User: The target is a LytTR family DNA-binding domain protein from Paenibacillus, possibly just one domain of it, and the binder is a nanobody.

Target sequence: MISVTKELDASLIVIAVNDILFGEYDGSIERIKIHTHARTFYTTGSLIYWTTVLNNSGYNFLKADRYHMINVDNIVKLDSKLRYVYFDEQPTEESVVCKMAYHKFTKVSQELLKLNSRIVLT

Starting binder: DVQLQESGGGSVQAGGSLTLSCTASGLTVSDSAMGWYRQAPGKERELIATILNPLFIIYKDSVQGRFIITRDNTGDNTKSTVTLQMNRLKPEDTAVYYCNTFNVATQTETWGQGTRVTVSS

This is the structural model for those sequences.
Amino acid sequence: MISVTKELDASLIVIAVNDILFGEYDGSIERIKIHTHARTFYTTGSLIYWTTVLNNSGYNFLKADRYHMINVDNIVKLDSKLRYVYFDEQPTEESVVCKMAYHKFTKVSQELLKLNSRIVLT
Amino acid sequence: DVQLQESGGGSVQAGGSLTLSCTASGLTVSDSAMGWYRQAPGKERELIATILNPLFIIYKDSVQGRFIITRDNTGDNTKSTVTLQMNRLKPEDTAVYYCNTFNVATQTETWGQGTRVTVSS
């Protein structure tokens, strides 16, 4: 369980770490966006510190690039053409996706497949 | 070298409360998460709570809302005290509780000697 906010200046609420799909640093608001299936939450700090402490606490996160940390246990599919990470078996237009940079996808996808053998690469 | 001083613990009836304390010295406070793990007989050590700062706290699911971790830093970046308030204790909370420090920058840990907590039904 971790504390996050529903809005940029709202009170802290508690969510399950396993509900996190990915974190995304947004410099325009100086916040980490915490993406879940239900909605986006917010926190502060460093993706490096978040990823490192979460992994030391027994979770399975990967810092995929400068702006993204991904909960590897929630990944369902990787799409190599779009460079998308899906957290749904049948993604729709409204599904949460993590889009990776072209230059990072191959290395990151190889690491993700080592960390979670259930991931389907397409 | 990081040095840990643990205190608190003991025996209590189910539904009772206990407070654990851990003071760390010789650490880089701003880079260090602090918290507790516990180990019951025949079980693996498990995370109970860790705190980096008031906006970065992790709890084990089964203790969230019952246990409260807080951190008090002294004026230099080398000494910090964490406190674990354990409320509505249950027999399954019976374990040895180990204070832990984790330096995020160096990825190094220091462990306390452990504090026994016994919860009777």

Where is the site?

Expert: It centres on a helical stretch of the target, Y49 to S57, beside strand residues including M1, I2, S3 and V14 and the loop residue L12. Numbering runs sequentially along each chain, without an antibody scheme. Every structure and binding effect here comes from prediction, not measurement.

User: The first mutant is V to L at position 104, in CDR3. The valine rests against the target's Y49 and T52. How does this alter the interaction?

Expert: The predicted interaction is greatly diminished, and no reliable pose emerges. Leucine is also hydrophobic but reaches further, so the space may be too tight. The starting design remains the running best.

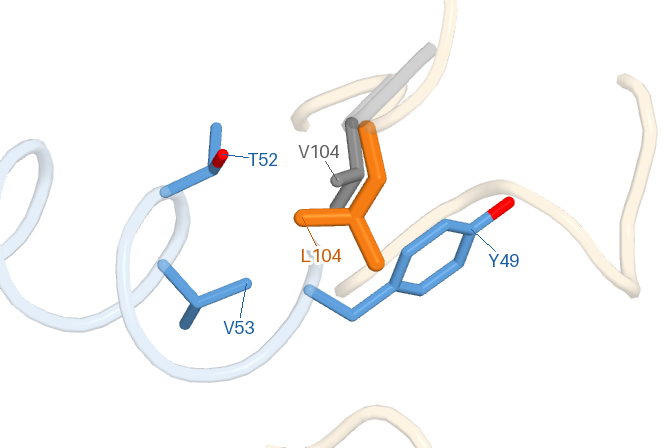
V to L at position 104, overlaid on the earlier pose near target Y49, T52 and V53, with the old side chain gray, the new one orange and the target blue. Here and below, any dashes link polar atoms that lie close in one sampled model; a bond that most other predictions lack is treated as absent in the text.

User: Take I to Y at position 57, in CDR2, where isoleucine grazes the target's M1, I2 and S3. What happens to the bound state?

Expert: It is strongly destabilised in the model. The tyrosine meets the target's S3 and V14 and hydrogen-bonds to S3 through its backbone, but the pose moves, and binder D31 and F56 both lose target Y49. Those losses probably outweigh the gains.

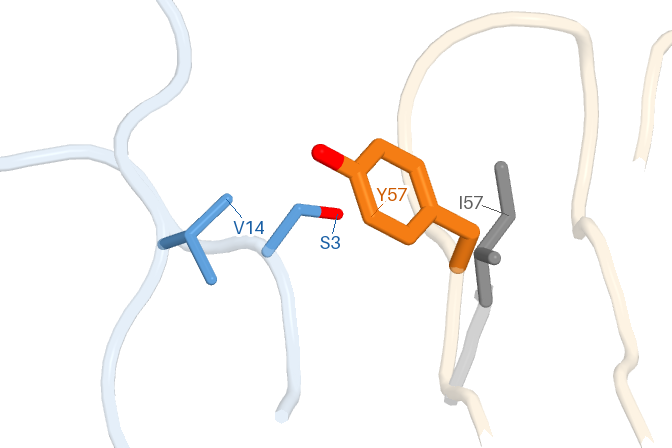
I to Y at position 57, with target S3 and V14.

User: Binder F102, in CDR3, lies across the target's T52, V53 and N56. What would F to T at position 102 do to binding strength?

Expert: Probably weaken it severely, with no convincing pose predicted. Threonine is likely too small to cover the helix surface as the ring does.

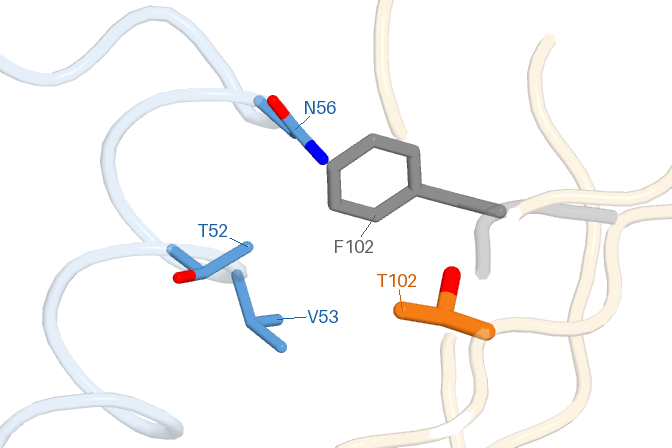
F to T at position 102, with target T52, V53 and N56.

User: Binder Y59, in CDR2, forms a backbone-to-backbone hydrogen bond with the target's M1. How does Y to D at position 59 affect the interaction?

Expert: It is predicted to be much diminished, and the binder has no dependable placement. Aspartate keeps the same backbone, which suggests the side chain matters: a short, charged group may suit this hydrophobic corner poorly.

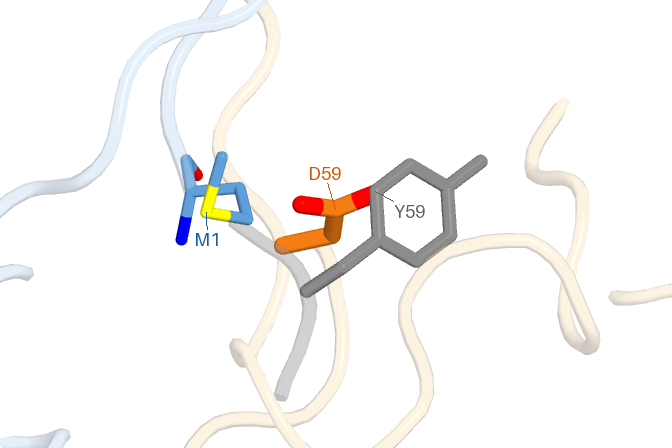
Y to D at position 59, with target M1.

User: Back to the valine against the target's Y49 and T52. What is the impact of V to K at position 104 on the bound state?

Expert: The modelled complex is heavily destabilised, leaving no trustworthy pose. Lysine adds charge, but uncharged leucine also fares badly, so excess length is the simpler inference.

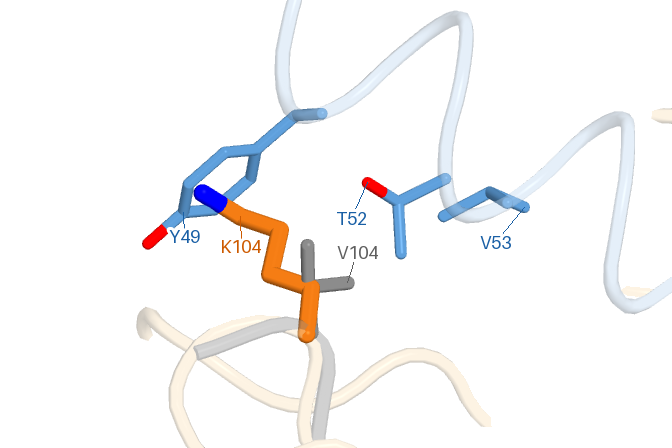
V to K at position 104, overlaid on the earlier pose near target Y49, T52 and V53.

User: Binder L55, in CDR2, leans on the target's L12. Would L to N at position 55 change binding strength?

Expert: It would probably strengthen it, and this mutant becomes the running best. Asparagine only brushes the target's L12, T43, T44 and W50, so the contacts don't explain the gain. A polar amide may simply be more comfortable at this edge.

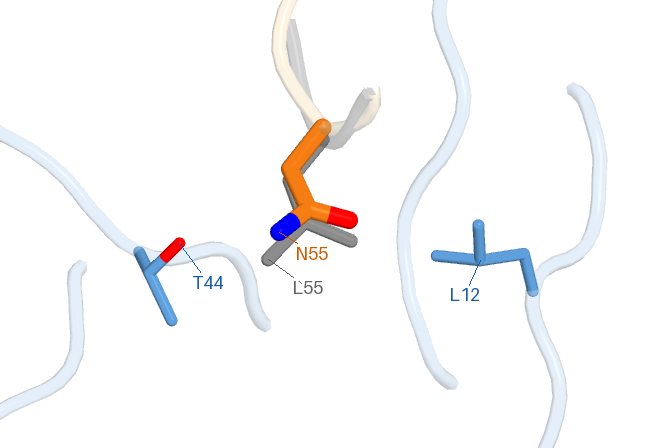
L to N at position 55, with target L12 and T44.

User: From that lightly touching asparagine, how does N to P at position 55 alter the interaction?

Expert: The computed interaction is sharply diminished. Proline sits against the target's L12, but the binder shifts: its D31 loses target Y49, its F56 loses V53 and its D61 loses M1. Proline's rigid backbone may distort the loop.

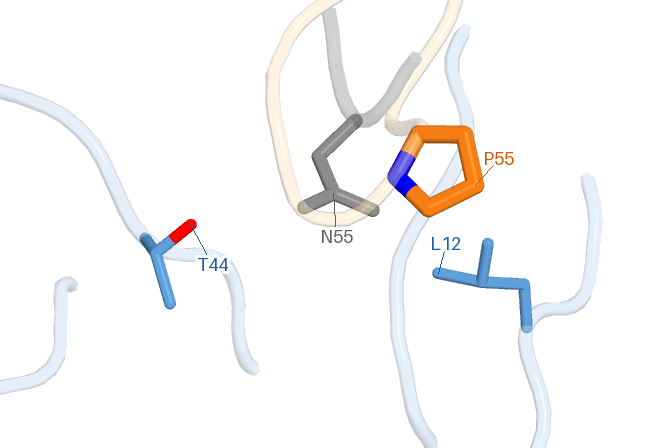
N to P at position 55, with target L12 and T44.

User: Binder I58, in CDR2, nestles against the target's I2 and L54. What does I to Y at position 58 do to the bound state?

Expert: It is predicted to be greatly destabilised, with no credible pose. A large ring tipped with a hydroxyl probably fits badly between these aliphatic side chains.

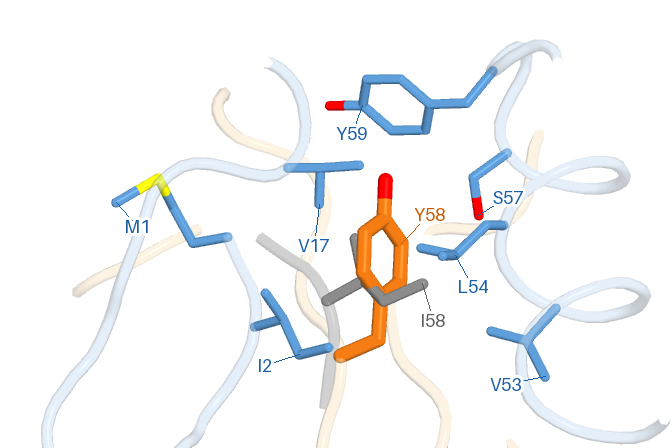
I to Y at position 58, with target M1, I2, V17, V53, L54, S57 and Y59.

User: Binder E109, in CDR3, hydrogen-bonds to the target's N56. What do you expect of binding with E to L at position 109?

Expert: I expect it to be much weaker. Leucine cannot form that side-chain bond and scarcely reaches N56. Backbone hydrogen bonds appear from binder N55 to target T43 and binder I57 to target S3, but apparently do not compensate.

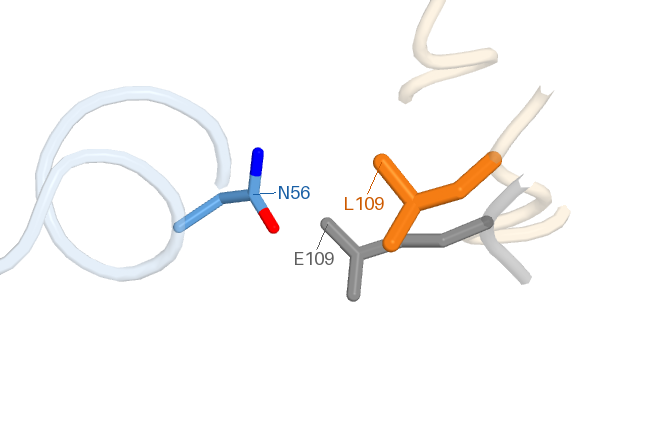
E to L at position 109, with target N56.

User: Binder N55 skims the target's L12, T43, T44 and W50. How does N to Q at position 55 affect the interaction?

Expert: The predicted interaction is essentially unaltered, so asparagine stays. Glutamine makes similarly faint contact with the target's S3, T43, T44 and W50, suggesting room for either amide.

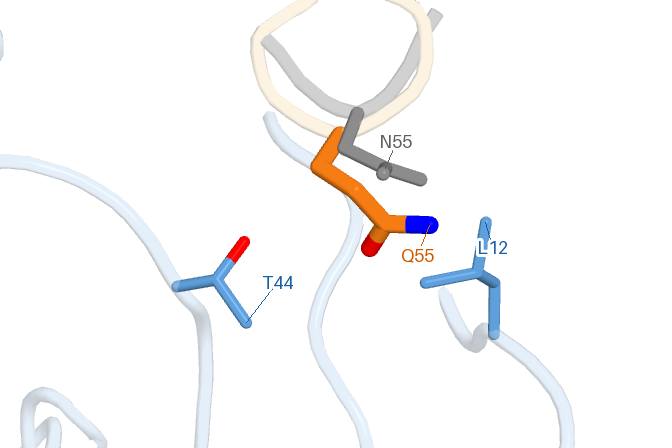
N to Q at position 55, with target L12 and T44.

User: Binder F56, in CDR2, presses against the target's Y49, W50 and V53. How would you characterise the bound state after F to I at position 56?

Expert: Badly destabilised in the model, without a reliable pose. Isoleucine keeps the hydrophobicity, but this aromatic patch seems to need a broad, flat ring.

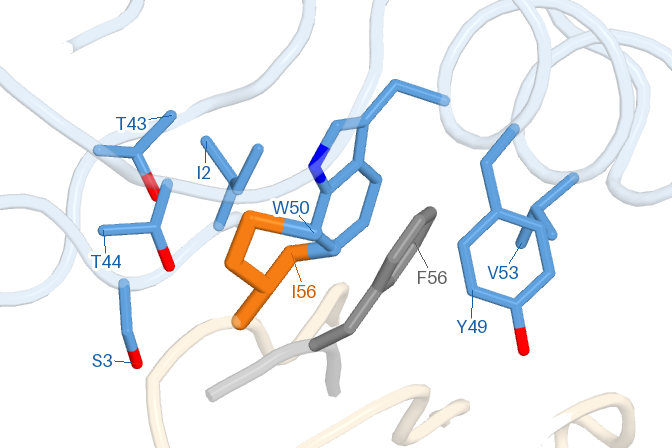
F to I at position 56, with target I2, S3, T43, T44, Y49, W50 and V53.

User: Binder Y59 has its backbone bond to the target's M1. What might Y to W at position 59 do to binding strength?

Expert: Probably strengthen it, making this the running best, with N55 retained. Tryptophan keeps the backbone bond and lies against the target's M1 and I2, while binder I58 gains contact with target V53. The larger ring likely covers hydrophobic surface that tyrosine, and still more aspartate, leaves exposed.

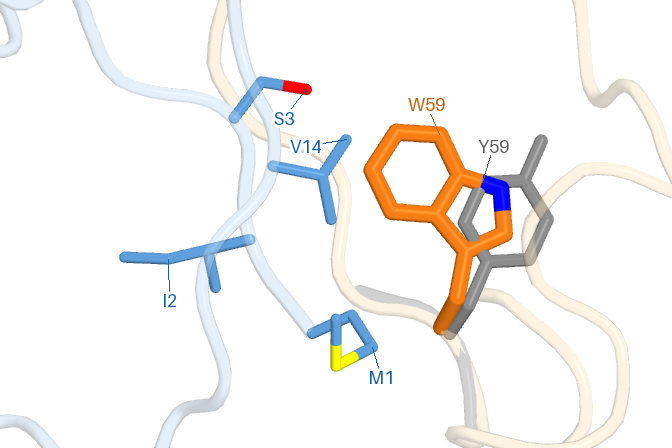
Y to W at position 59, with target M1, I2, S3 and V14.

User: Binder I58 now touches the target's I2, V53 and L54. How does I to F at position 58 alter the interaction?

Expert: The modelled interaction is diminished. The ring keeps the target's L54 but trades I2 and V53 for V17, S57 and Y59. The pose shifts, and binder D31 loses its bond to target Y49. As with tyrosine, bulk seems to be the difficulty.

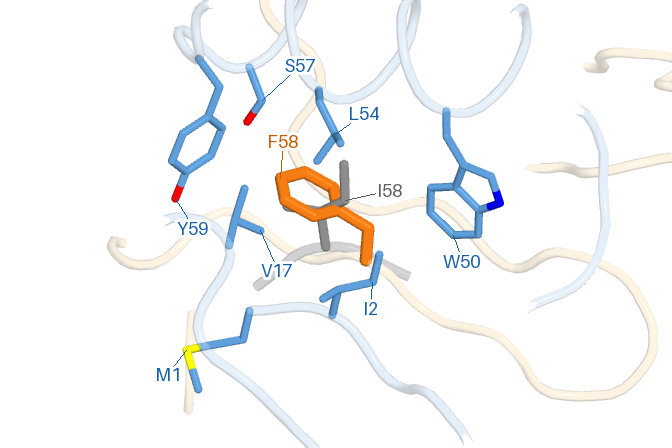
I to F at position 58, with target M1, I2, V17, W50, L54, S57 and Y59.

User: Starting from that same isoleucine, what is the impact of I to A at position 58 on the bound state?

Expert: A large destabilisation is predicted, and no convincing pose remains. Alanine presumably leaves a gap among the target's I2, V53 and L54. Taken with the aromatic substitutions, this points to a need for a close fit.

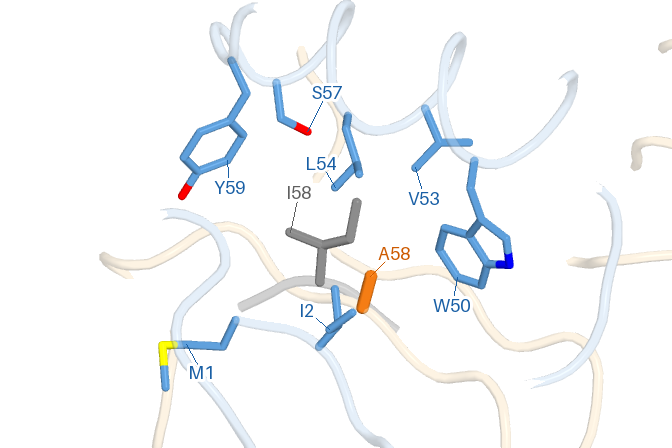
I to A at position 58, with target M1, I2, W50, V53, L54, S57 and Y59.

User: Binder T50, in CDR2, has only glancing contact with the target's V53 and S57. What would T to L at position 50 do to binding?

Expert: Probably weaken it. Leucine touches those residues just as lightly, and binder A33 loses its contact with target V53. The extra bulk may disturb neighbouring packing while adding nothing.

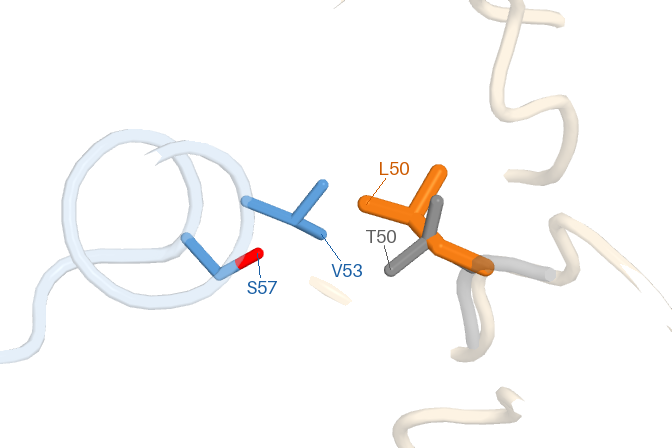
T to L at position 50, with target V53 and S57.

User: Binder D31, in CDR1, hydrogen-bonds to the target's Y49. How does D to I at position 31 affect the interaction?

Expert: It is greatly diminished in the prediction, with no dependable pose. Isoleucine's side chain cannot accept a hydrogen bond from the tyrosine hydroxyl, which likely removes an anchor.

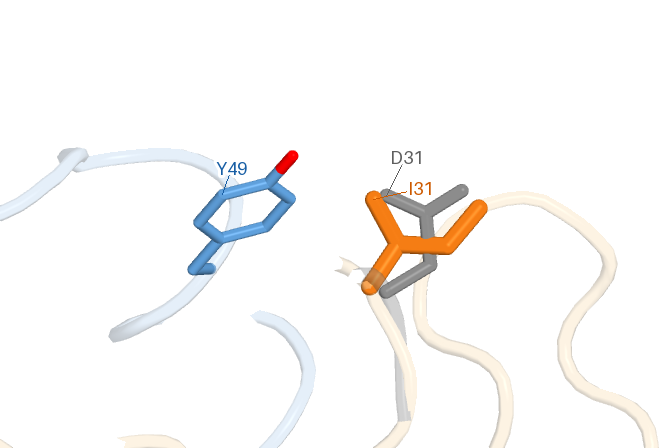
D to I at position 31, with target Y49.

User: Return to the phenylalanine over the target's T52, V53 and N56. What does F to H at position 102 do to the bound state?

Expert: The computed complex is strongly destabilised, and its pose is uncertain. Histidine is smaller and more polar, so having a ring appears insufficient.

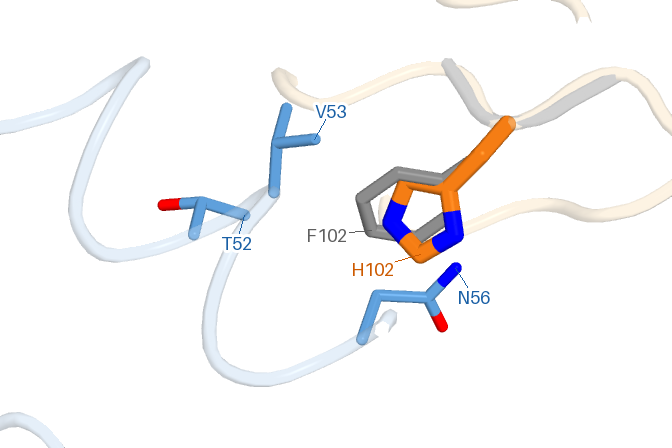
F to H at position 102, overlaid on the earlier pose near target T52, V53 and N56.

User: Against those same target residues, what would F to Q at position 102 do to binding strength?

Expert: Probably weaken it greatly, again without a trustworthy pose. Threonine, histidine and glutamine all give up nonpolar surface, which this spot seems to need.

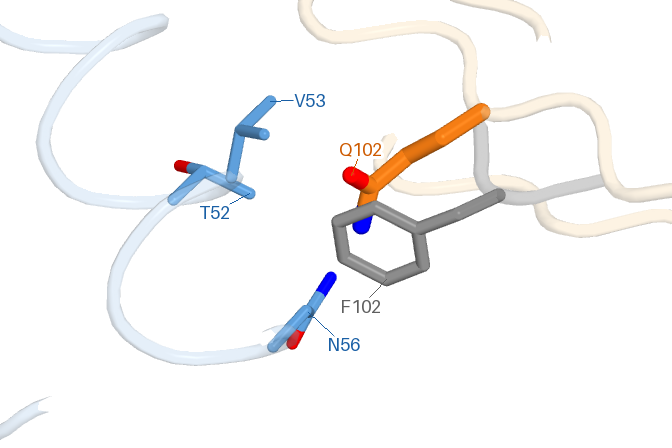
F to Q at position 102, with target T52, V53 and N56.

User: Which design is best overall?

Expert: The one carrying L to N at position 55 and Y to W at position 59. It is predicted to bind far better than the start, with a confidently modelled interface.

Final binder: DVQLQESGGGSVQAGGSLTLSCTASGLTVSDSAMGWYRQAPGKERELIATILNPNFIIWKDSVQGRFIITRDNTGDNTKSTVTLQMNRLKPEDTAVYYCNTFNVATQTETWGQGTRVTVSS

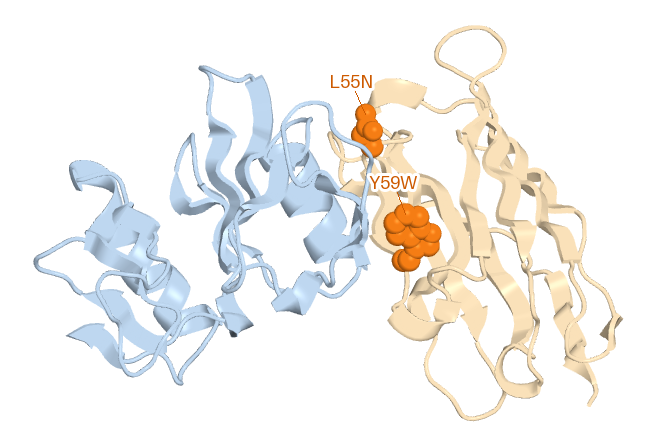
The final complex, with the target pale blue, the binder pale orange and side chains that differ from the start as orange spheres.

User: What does this target want from a binder?

Expert: The predictions favor a closely fitted hydrophobic core along the target's helix. On the binder, that means phenylalanine at 56 against target Y49, W50 and V53, phenylalanine at 102 over T52, V53 and N56, isoleucine at 58 among I2, V53 and L54, and compact valine at 104.

Around that core, they favor hydrogen-bond partners: binder D31 for target Y49, and binder E109 for target N56. Tryptophan at binder position 59 covers the target's M1 and I2, while position 55 does best with asparagine or glutamine.

They disfavor smaller or polar replacements for the phenylalanines, rings or alanine at 58, longer side chains at 104, and hydrophobic replacements at 31 and 109. Aspartate at 59, proline at 55 and added bulk at 50 or 57 are also best avoided. New contacts seem to help little when they displace the binder from its existing hold on the helix.